Substitutions in an antibody Fv designed against a HicB-like antitoxin

The starting design was an antibody Fv, a pair of heavy and light variable domains, modelled against a bacterial protein containing a HicB-like antitoxin domain.

Target sequence: MKGKYKIIIEWSQEDNAFVVSLPDIEVMQPCTHGESYQEALENAQDVLELLEEVYKQEEKSLPQPTFYG

Starting design: VH: EVQLVQSGAEVKKPGASVKVSCKASGYTFRSYNMHWVRQAPGQGLEWIGYIHILAQLTTYRRKFQGRVTMTADTSTSTVYMELSSLRSEDTAVYYCARNPRKRSYFDYWGQGTLVTVSS VL: DVQVTQSPSSLSASVGDRVTITCRSSQSLLDSDGKNYLSWYLHKPGKAPQLLIYEASNRASGVPDRFSGSGSGTDFTLTISSLQPEDFATYYCQQSEDIPITFGQGTKVEIK

In silico complex, binder last:
Amino acid sequence: MKGKYKIIIEWSQEDNAFVVSLPDIEVMQPCTHGESYQEALENAQDVLELLEEVYKQEEKSLPQPTFYG
Amino acid sequence: EVQLVQSGAEVKKPGASVKVSCKASGYTFRSYNMHWVRQAPGQGLEWIGYIHILAQLTTYRRKFQGRVTMTADTSTSTVYMELSSLRSEDTAVYYCARNPRKRSYFDYWGQGTLVTVSS
Amino acid sequence: DVQVTQSPSSLSASVGDRVTITCRSSQSLLDSDGKNYLSWYLHKPGKAPQLLIYEASNRASGVPDRFSGSGSGTDFTLTISSLQPEDFATYYCQQSEDIPITFGQGTKVEIK
């Protein structure tokens, strides 16, 4: 299931890359990166898919996303 | 030059634990994920699981759930695999192998670590 | 789980022979992104496995062009056009379309 989680993509001068944070999710942040906005977004989606599998294996419920507004 | 250097061979008794290390060099450690694969004597390759280094997320093959723990230390560019409650069937060569994405290939492998479990 | 099965389990061949190894998957390995997540590895005793082919047909860096991969969906082939002395080894296919990652049982290529 692809939830409506916040994805933050920021340029990191130190890493010379776009870094990705998933603020609704309890993982190490930044949790992935990319050389472009498109690559960073694709990699963020990969982390979310992995997260779903991890939660399934641990029999945990995914956290609720937070919404604008 | 990409290198994955693993810790040395181990001899263990049934019921013990083993922790194998895999030190990475020659690339940006957090840009790749690390998998562990083993080969028992006379057998093929068996995937154990992997760790997404940057996110610190792990997933394991079901048969290893509850016995395996994978961790990464980004300050030393080292991944660890700990396997507990060892059985004779766990006798195998254990490899670390990196990949850039979860649905990808393993382009570089460690040299292997022989773990022998015997009474 | 996705199972991959290799054929043959072993074969004997001479230097210069054309060798063909097949890998059949219990489920399609063709992803929605249009790629087939099937890889081939060479493995010699006492050494780490070596990547030969990724995404069914792409040769890995440094792999000689006598190695080629083909196939899509559930049926895949590794071909060695002219076997060399260093090619006597065990070959594995590997699927990475779905977790858990799985390998074929291996194909041992032995000197005749």

All structures and outcomes described here came from computation, and none from measured binding. Residues are numbered sequentially along each chain, without an antibody numbering scheme, and the binder's are marked heavy or light.

The heavy chain formed the starting interface. In CDR-H2, heavy L54 and A55 lay against the target strand around C31, while heavy Y50, H52, L57 and T59 covered a hydrophobic patch of target V27, V47, L50 and L51. In CDR-H1, heavy R30 paired with target D15 and heavy S31 hydrogen-bonded to target H33. In CDR-H3, heavy R101, K102 and R103 met the acidic helix residues D46 and E49 of the target. Each trial was compared with the parent sequence, meaning the best design up to that point.

1. Heavy Q56I, L57W and R103T together were predicted to be harmful. In the parent sequence, heavy Q56 rested on target M28, heavy L57 sat in the hydrophobic patch, and heavy R103 formed a salt bridge with target E49. The variant could not be placed reliably, so its contacts were unknown. Crowding by tryptophan and loss of a positive charge were both plausible causes.

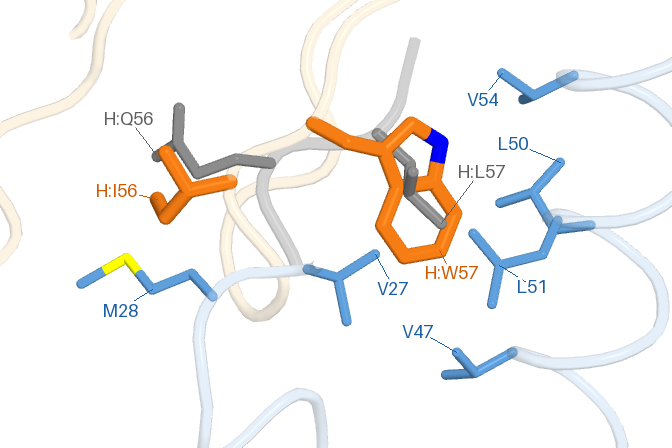
Heavy L57W and Q56I near target V27, M28, L50 and L51, with old side chains gray, new ones orange and target residues blue. Each close-up shows one of several predicted models, with close polar atoms joined by dashes; the description keeps to bonds found in a majority of the models.

2. Heavy A55I was predicted to be harmful on its own. The alanine had rested against target C31, and the isoleucine variant gave no trustworthy pose. A branched side chain may have needed more room than there was beside the strand.

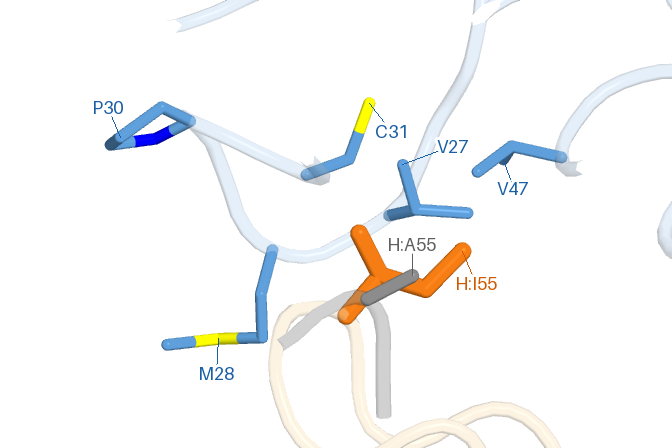
Heavy A55I, laid onto the parent's pose, near target V27, C31 and V47.

3. For heavy S31D, L54I and K102R, the prediction was a harmful change. The original residues had, respectively, hydrogen-bonded to target H33, lain along target P30 to T32, and paired with target E49. Although two of the substitutions were conservative, the variant's placement was uncertain, and no single one could be blamed.

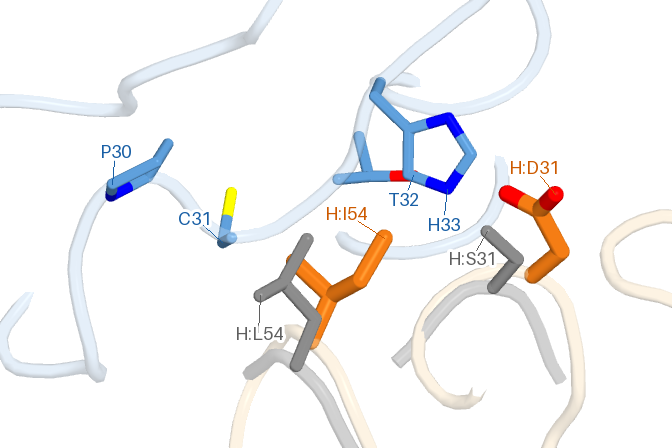
Heavy L54I and S31D, laid onto the parent's pose, beside target P30 to H33.

4. Heavy Y50N, L54E and T58A were predicted to be very helpful. Where the leucine had only packed against the strand, heavy E54 lay along target C31 to H33 and hydrogen-bonded to T32 and H33. Next door, heavy A55 gained a backbone-to-backbone hydrogen bond with target C31. Heavy N50 gave up the tyrosine's contact with target L50, and heavy A58 stayed at the margin. A carboxylate accepting hydrogen bonds from a polar strand seemed the likeliest benefit, though it was not tested alone. All three substitutions entered the parent sequence.

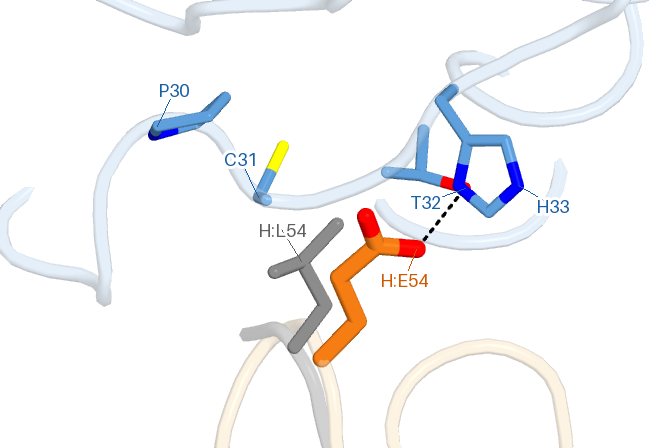
Heavy L54E beside target P30, C31, T32 and H33.

5. The pair heavy E54D and L57V was predicted to be very harmful. Heavy E54 had reached target T32 and H33, and heavy L57 had touched target V27, L50, L51 and V54. Each substitution kept the chemical class but removed a carbon, so reach may have mattered at one or both sites. There was no dependable pose to confirm this.

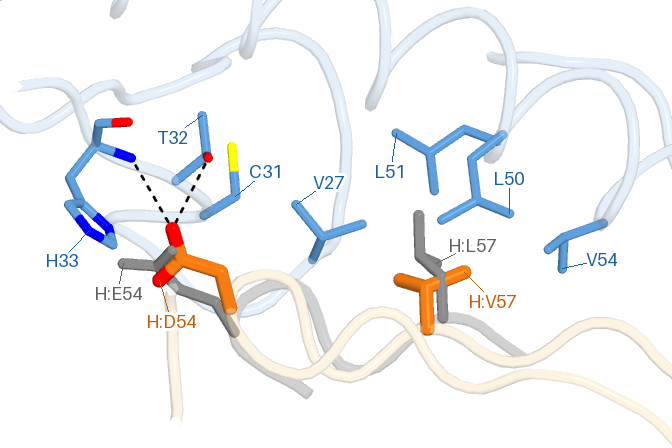
Heavy E54D and L57V with target C31 to H33, V27, L50, L51 and V54.

6. Heavy N50Y was predicted to be harmless, with no clear gain, and was not kept. The restored tyrosine met target L50 again, while heavy T59 exchanged packing against target E53 and Q57 for a hydrogen bond to Q57. This reversal suggested that the benefit in trial 4 had come from heavy L54E, T58A or both.

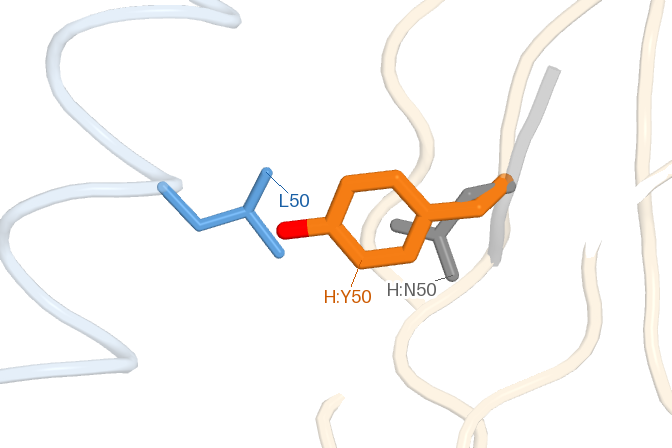
Heavy N50Y beside target L50.

7. Heavy K102R was predicted to be neutral, and the parent sequence stayed unchanged. Arginine preserved the lysine's salt bridge with target D46 and replaced a hydrogen bond to target N43 with one to the backbone of target E42. Either positive side chain apparently served in this version of the loop.

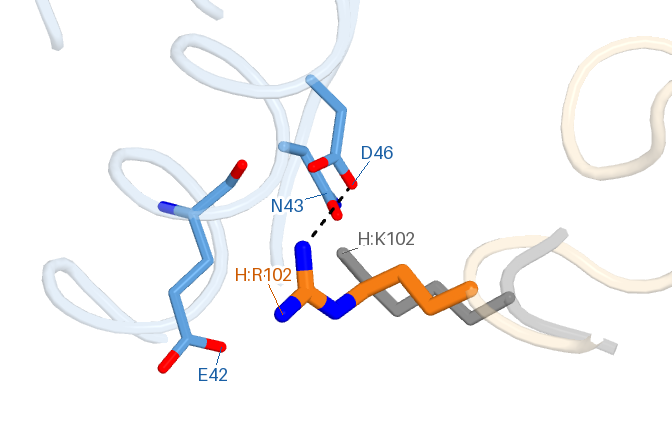
Heavy K102R with target E42, N43 and D46.

8. Combining heavy P100K with K102R was predicted to be helpful. The proline had made no lasting contact, and heavy K100 only grazed target E39. Heavy R102, however, now lay against target D46 and E49 and formed a salt bridge with E49, while heavy R101 gained bridges to target E42 and D46. Since K102R alone had been neutral, P100K appeared necessary for the gain, perhaps because it freed the backbone or added charge near the acidic helix. Both were carried forward.

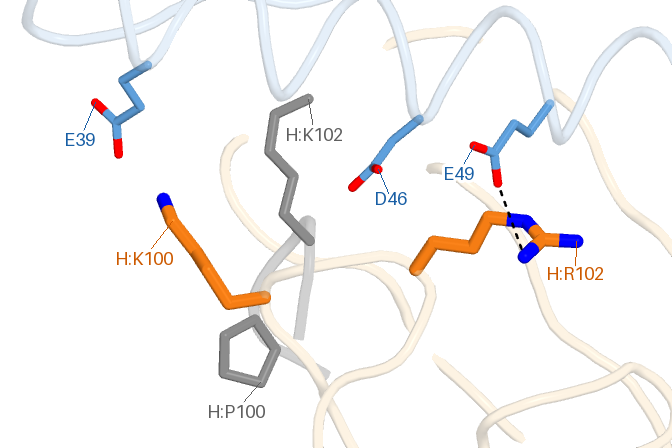
Heavy K102R and P100K with target E39, D46 and E49, the old binder laid onto the new pose.

9. Heavy E54H, A58Y and K100N were predicted to be harmful as a group. Histidine kept the glutamate's strand packing and hydrogen bond to target H33, and added one to the backbone of target P30. Heavy Y58 remained peripheral, heavy N100 lost the faint contact with target E39, and heavy T59 came away from target L50 and V54. These mixed changes did not clearly explain the result.

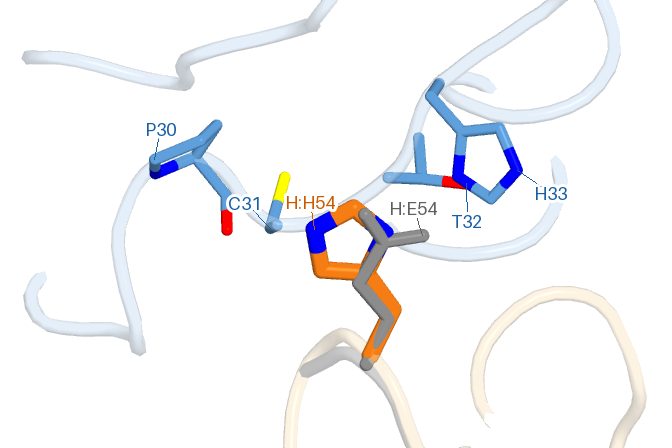
Heavy E54H beside target P30 to H33.

10. A very harmful effect was predicted for heavy A55F. The ring reached target V27 and L51, but heavy L57 lost those same partners, and the backbone hydrogen bond from heavy position 55 to target C31 disappeared. The larger residue seemed to compete with its neighbour and pry the loop off the strand, consistent with the cost of isoleucine in trial 2.

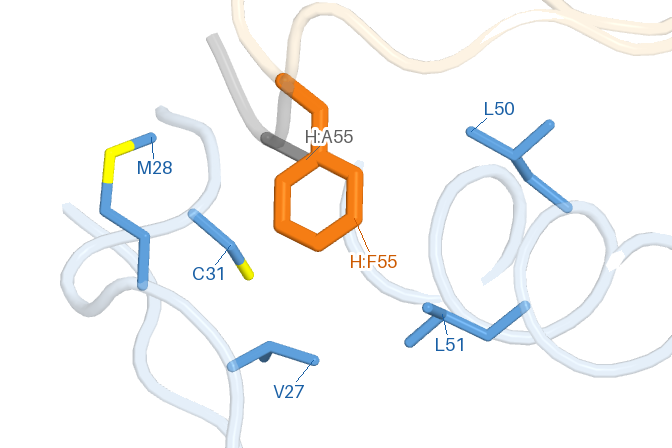
Heavy A55F among target V27, C31 and L51.

11. Together, heavy E54I and A55P were predicted to be very harmful. Isoleucine retained only the contact with target C31, and its side chain could not hydrogen-bond to target H33. Proline touched target C31 and V47, but the backbone bond to C31 was gone, as might be expected of a residue with no amide hydrogen. Either loss could have loosened the hold on the strand.

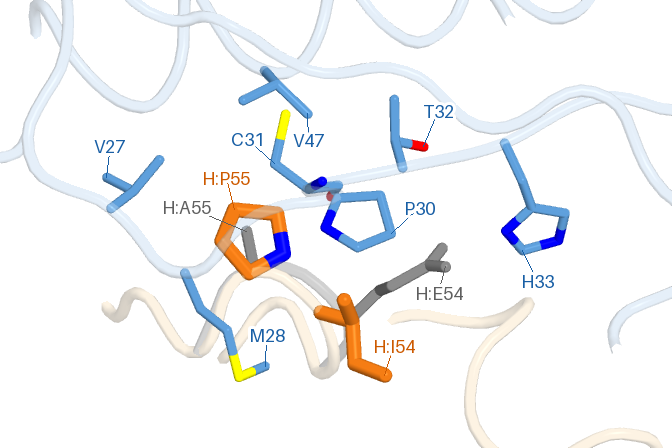
Heavy E54I and A55P with target C31, T32, H33 and V47.

12. Heavy R30T was predicted to be harmless but offered no advantage, so it was not adopted. Arginine had leaned on target H33 and hydrogen-bonded to it, whereas threonine scarcely reached it. That contact appeared dispensable, possibly because heavy E54 also engaged this histidine.

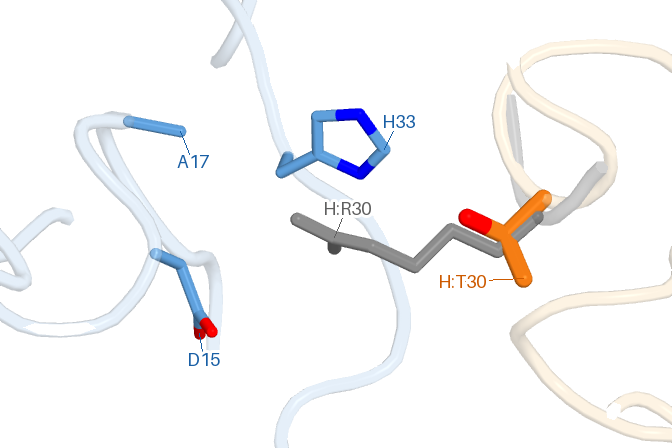
Heavy R30T near target D15, A17 and H33.

13. The combination of heavy R30Y, E54W and T59R was predicted to be very harmful. Tryptophan spread over target V19 and P30 to H33, but neither it nor heavy Y30 kept a hydrogen bond to H33. Heavy R59 gained a salt bridge with target E53 while leaving target V54 and Q57. Broader packing may have been a poor substitute for the polar contacts, although the three effects could not be separated.

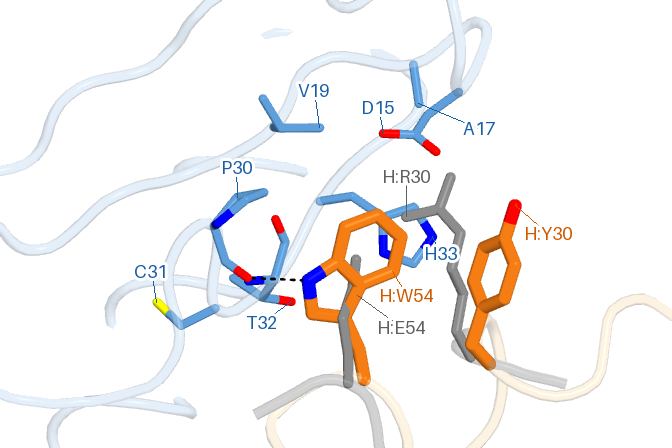
Heavy E54W and R30Y near target V19 and P30 to H33.

14. For heavy R101Y the prediction was neutral, and the parent sequence kept its arginine. Tyrosine rested on target N43 and gave up the salt bridges with target E42 and D46. Heavy R102 shifted from target E49 to pack against E42 and pair with D46, so a neighbouring charge may have covered the loss.

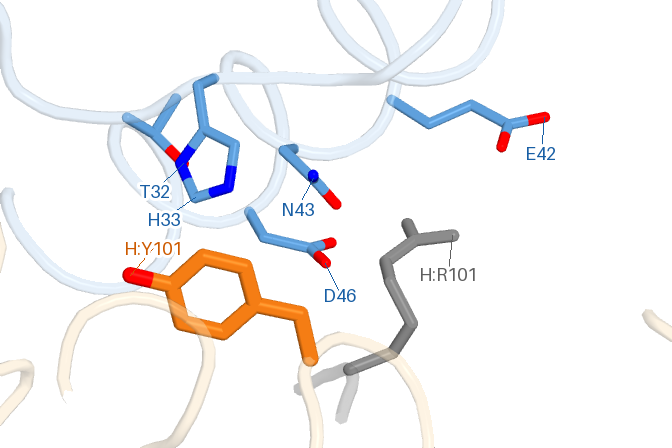
Heavy R101Y with target E42, N43 and D46.

15. Heavy R30Y, A55L and A58V were predicted to be very harmful. Heavy Y30 still touched target H33 without the hydrogen bond, and heavy V58 gained a backbone bond to target Q57. Heavy L55 reached target V47 but lost the backbone bond to target C31, and both heavy H52 and E54 lost packing. The pattern again suggested crowding at heavy position 55, though the other substitutions may have contributed.

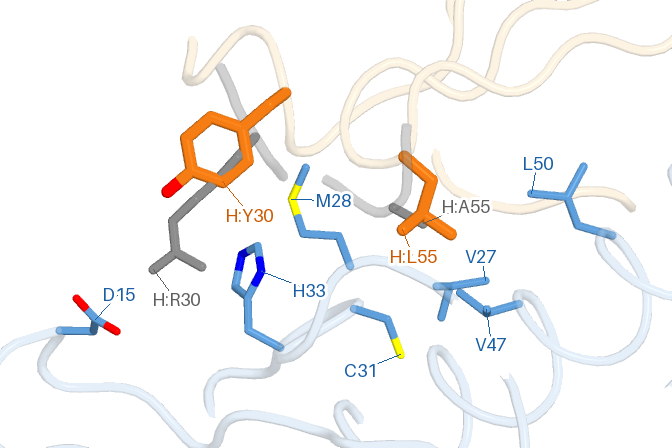
Heavy A55L and R30Y with target C31, H33 and V47.

16. Heavy K100H alone was predicted to be very harmful. Lysine had only brushed target E39, and histidine made no consistent contact. Heavy R101 also lost its salt bridges with target E42 and D46, but trial 14 had tolerated that loss, so the contacts were an incomplete explanation. Lysine may have supported the loop's shape or overall charge in a way that mostly uncharged histidine could not.

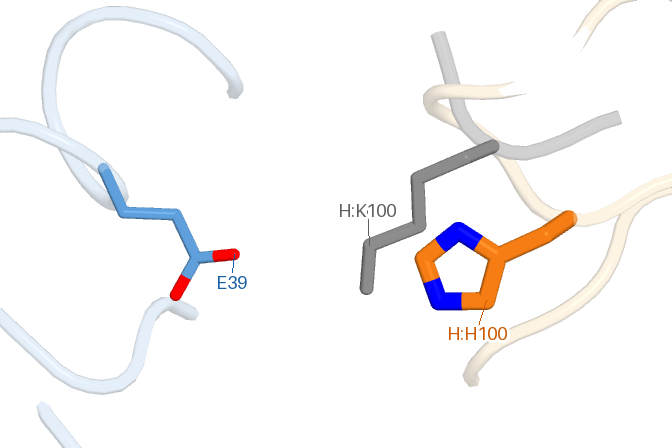
Heavy K100H near target E39.

17. The prediction for heavy H52G was very harmful. Histidine had covered target V47 and L50, while glycine kept only a marginal contact with L50. Removing the ring probably left a gap over the hydrophobic patch and may also have made CDR-H2 more flexible.

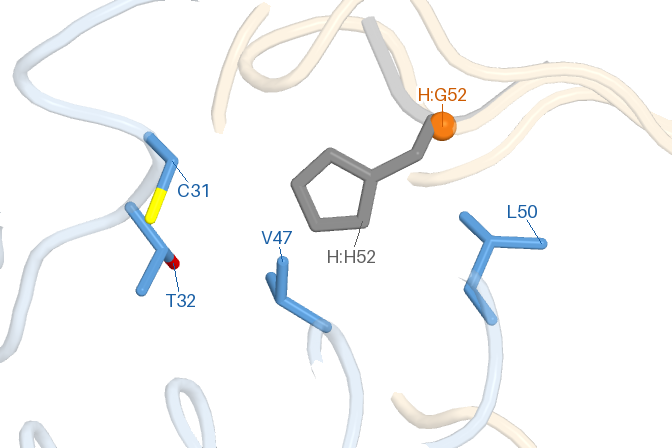
Heavy H52G with target C31, T32, V47 and L50.

18. Heavy N50Y was predicted to be helpful and was kept. Unlike asparagine, tyrosine lay against target L50. Heavy R102 added a salt bridge with target E53 and light I99 packed against the same glutamate, while heavy T59 lost some packing. This substitution had been neutral in trial 6, before heavy P100K and K102R were present, so its value appeared to depend on the altered CDR-H3.

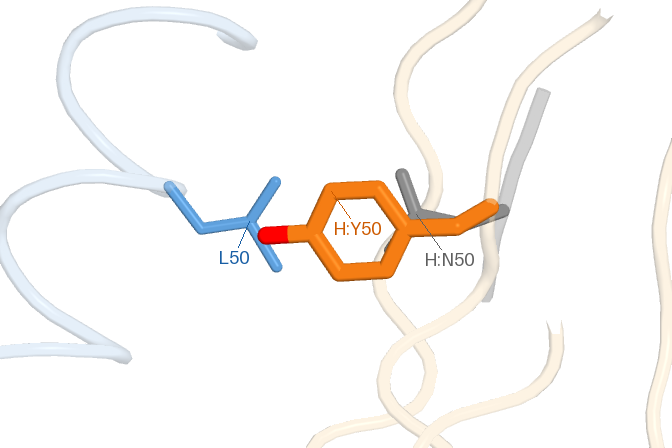
Heavy N50Y next to target L50.

The variant from trial 18 was the best overall and was predicted to be far better than the start, with a confidently modelled interface. It differed by heavy L54E, T58A, P100K and K102R, since heavy position 50 had returned to tyrosine.

Final design: VH: EVQLVQSGAEVKKPGASVKVSCKASGYTFRSYNMHWVRQAPGQGLEWIGYIHIEAQLATYRRKFQGRVTMTADTSTSTVYMELSSLRSEDTAVYYCARNKRRRSYFDYWGQGTLVTVSS VL: DVQVTQSPSSLSASVGDRVTITCRSSQSLLDSDGKNYLSWYLHKPGKAPQLLIYEASNRASGVPDRFSGSGSGTDFTLTISSLQPEDFATYYCQQSEDIPITFGQGTKVEIK

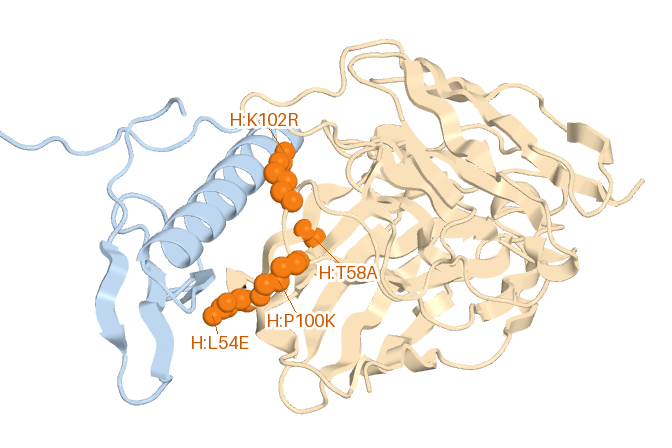
The whole final complex, with the target pale blue, the binder pale orange and the side chains that differ from the start as orange spheres.

At the target's C31 to H33 strand, the predictions favored glutamate at heavy 54, hydrogen-bonded to target H33, and alanine at heavy 55, small enough to let the two backbones pair. Every variant with a larger residue or proline at heavy 55 fared worse. So did every variant that replaced heavy E54, although those always carried other substitutions.

Over the hydrophobic patch, the predictions favored rings at heavy Y50 and H52, with leucine at heavy 57. They argued against stripping heavy 52 to glycine and, less directly, against valine or tryptophan at heavy 57.

Along the acidic helix, they favored a positive CDR-H3, with lysine at heavy 100 and arginines following it. Heavy R101 tolerated tyrosine, much as heavy R30 tolerated threonine beside the strand. Histidine at heavy 100 was a change to avoid, even though the lysine there hardly touched the target.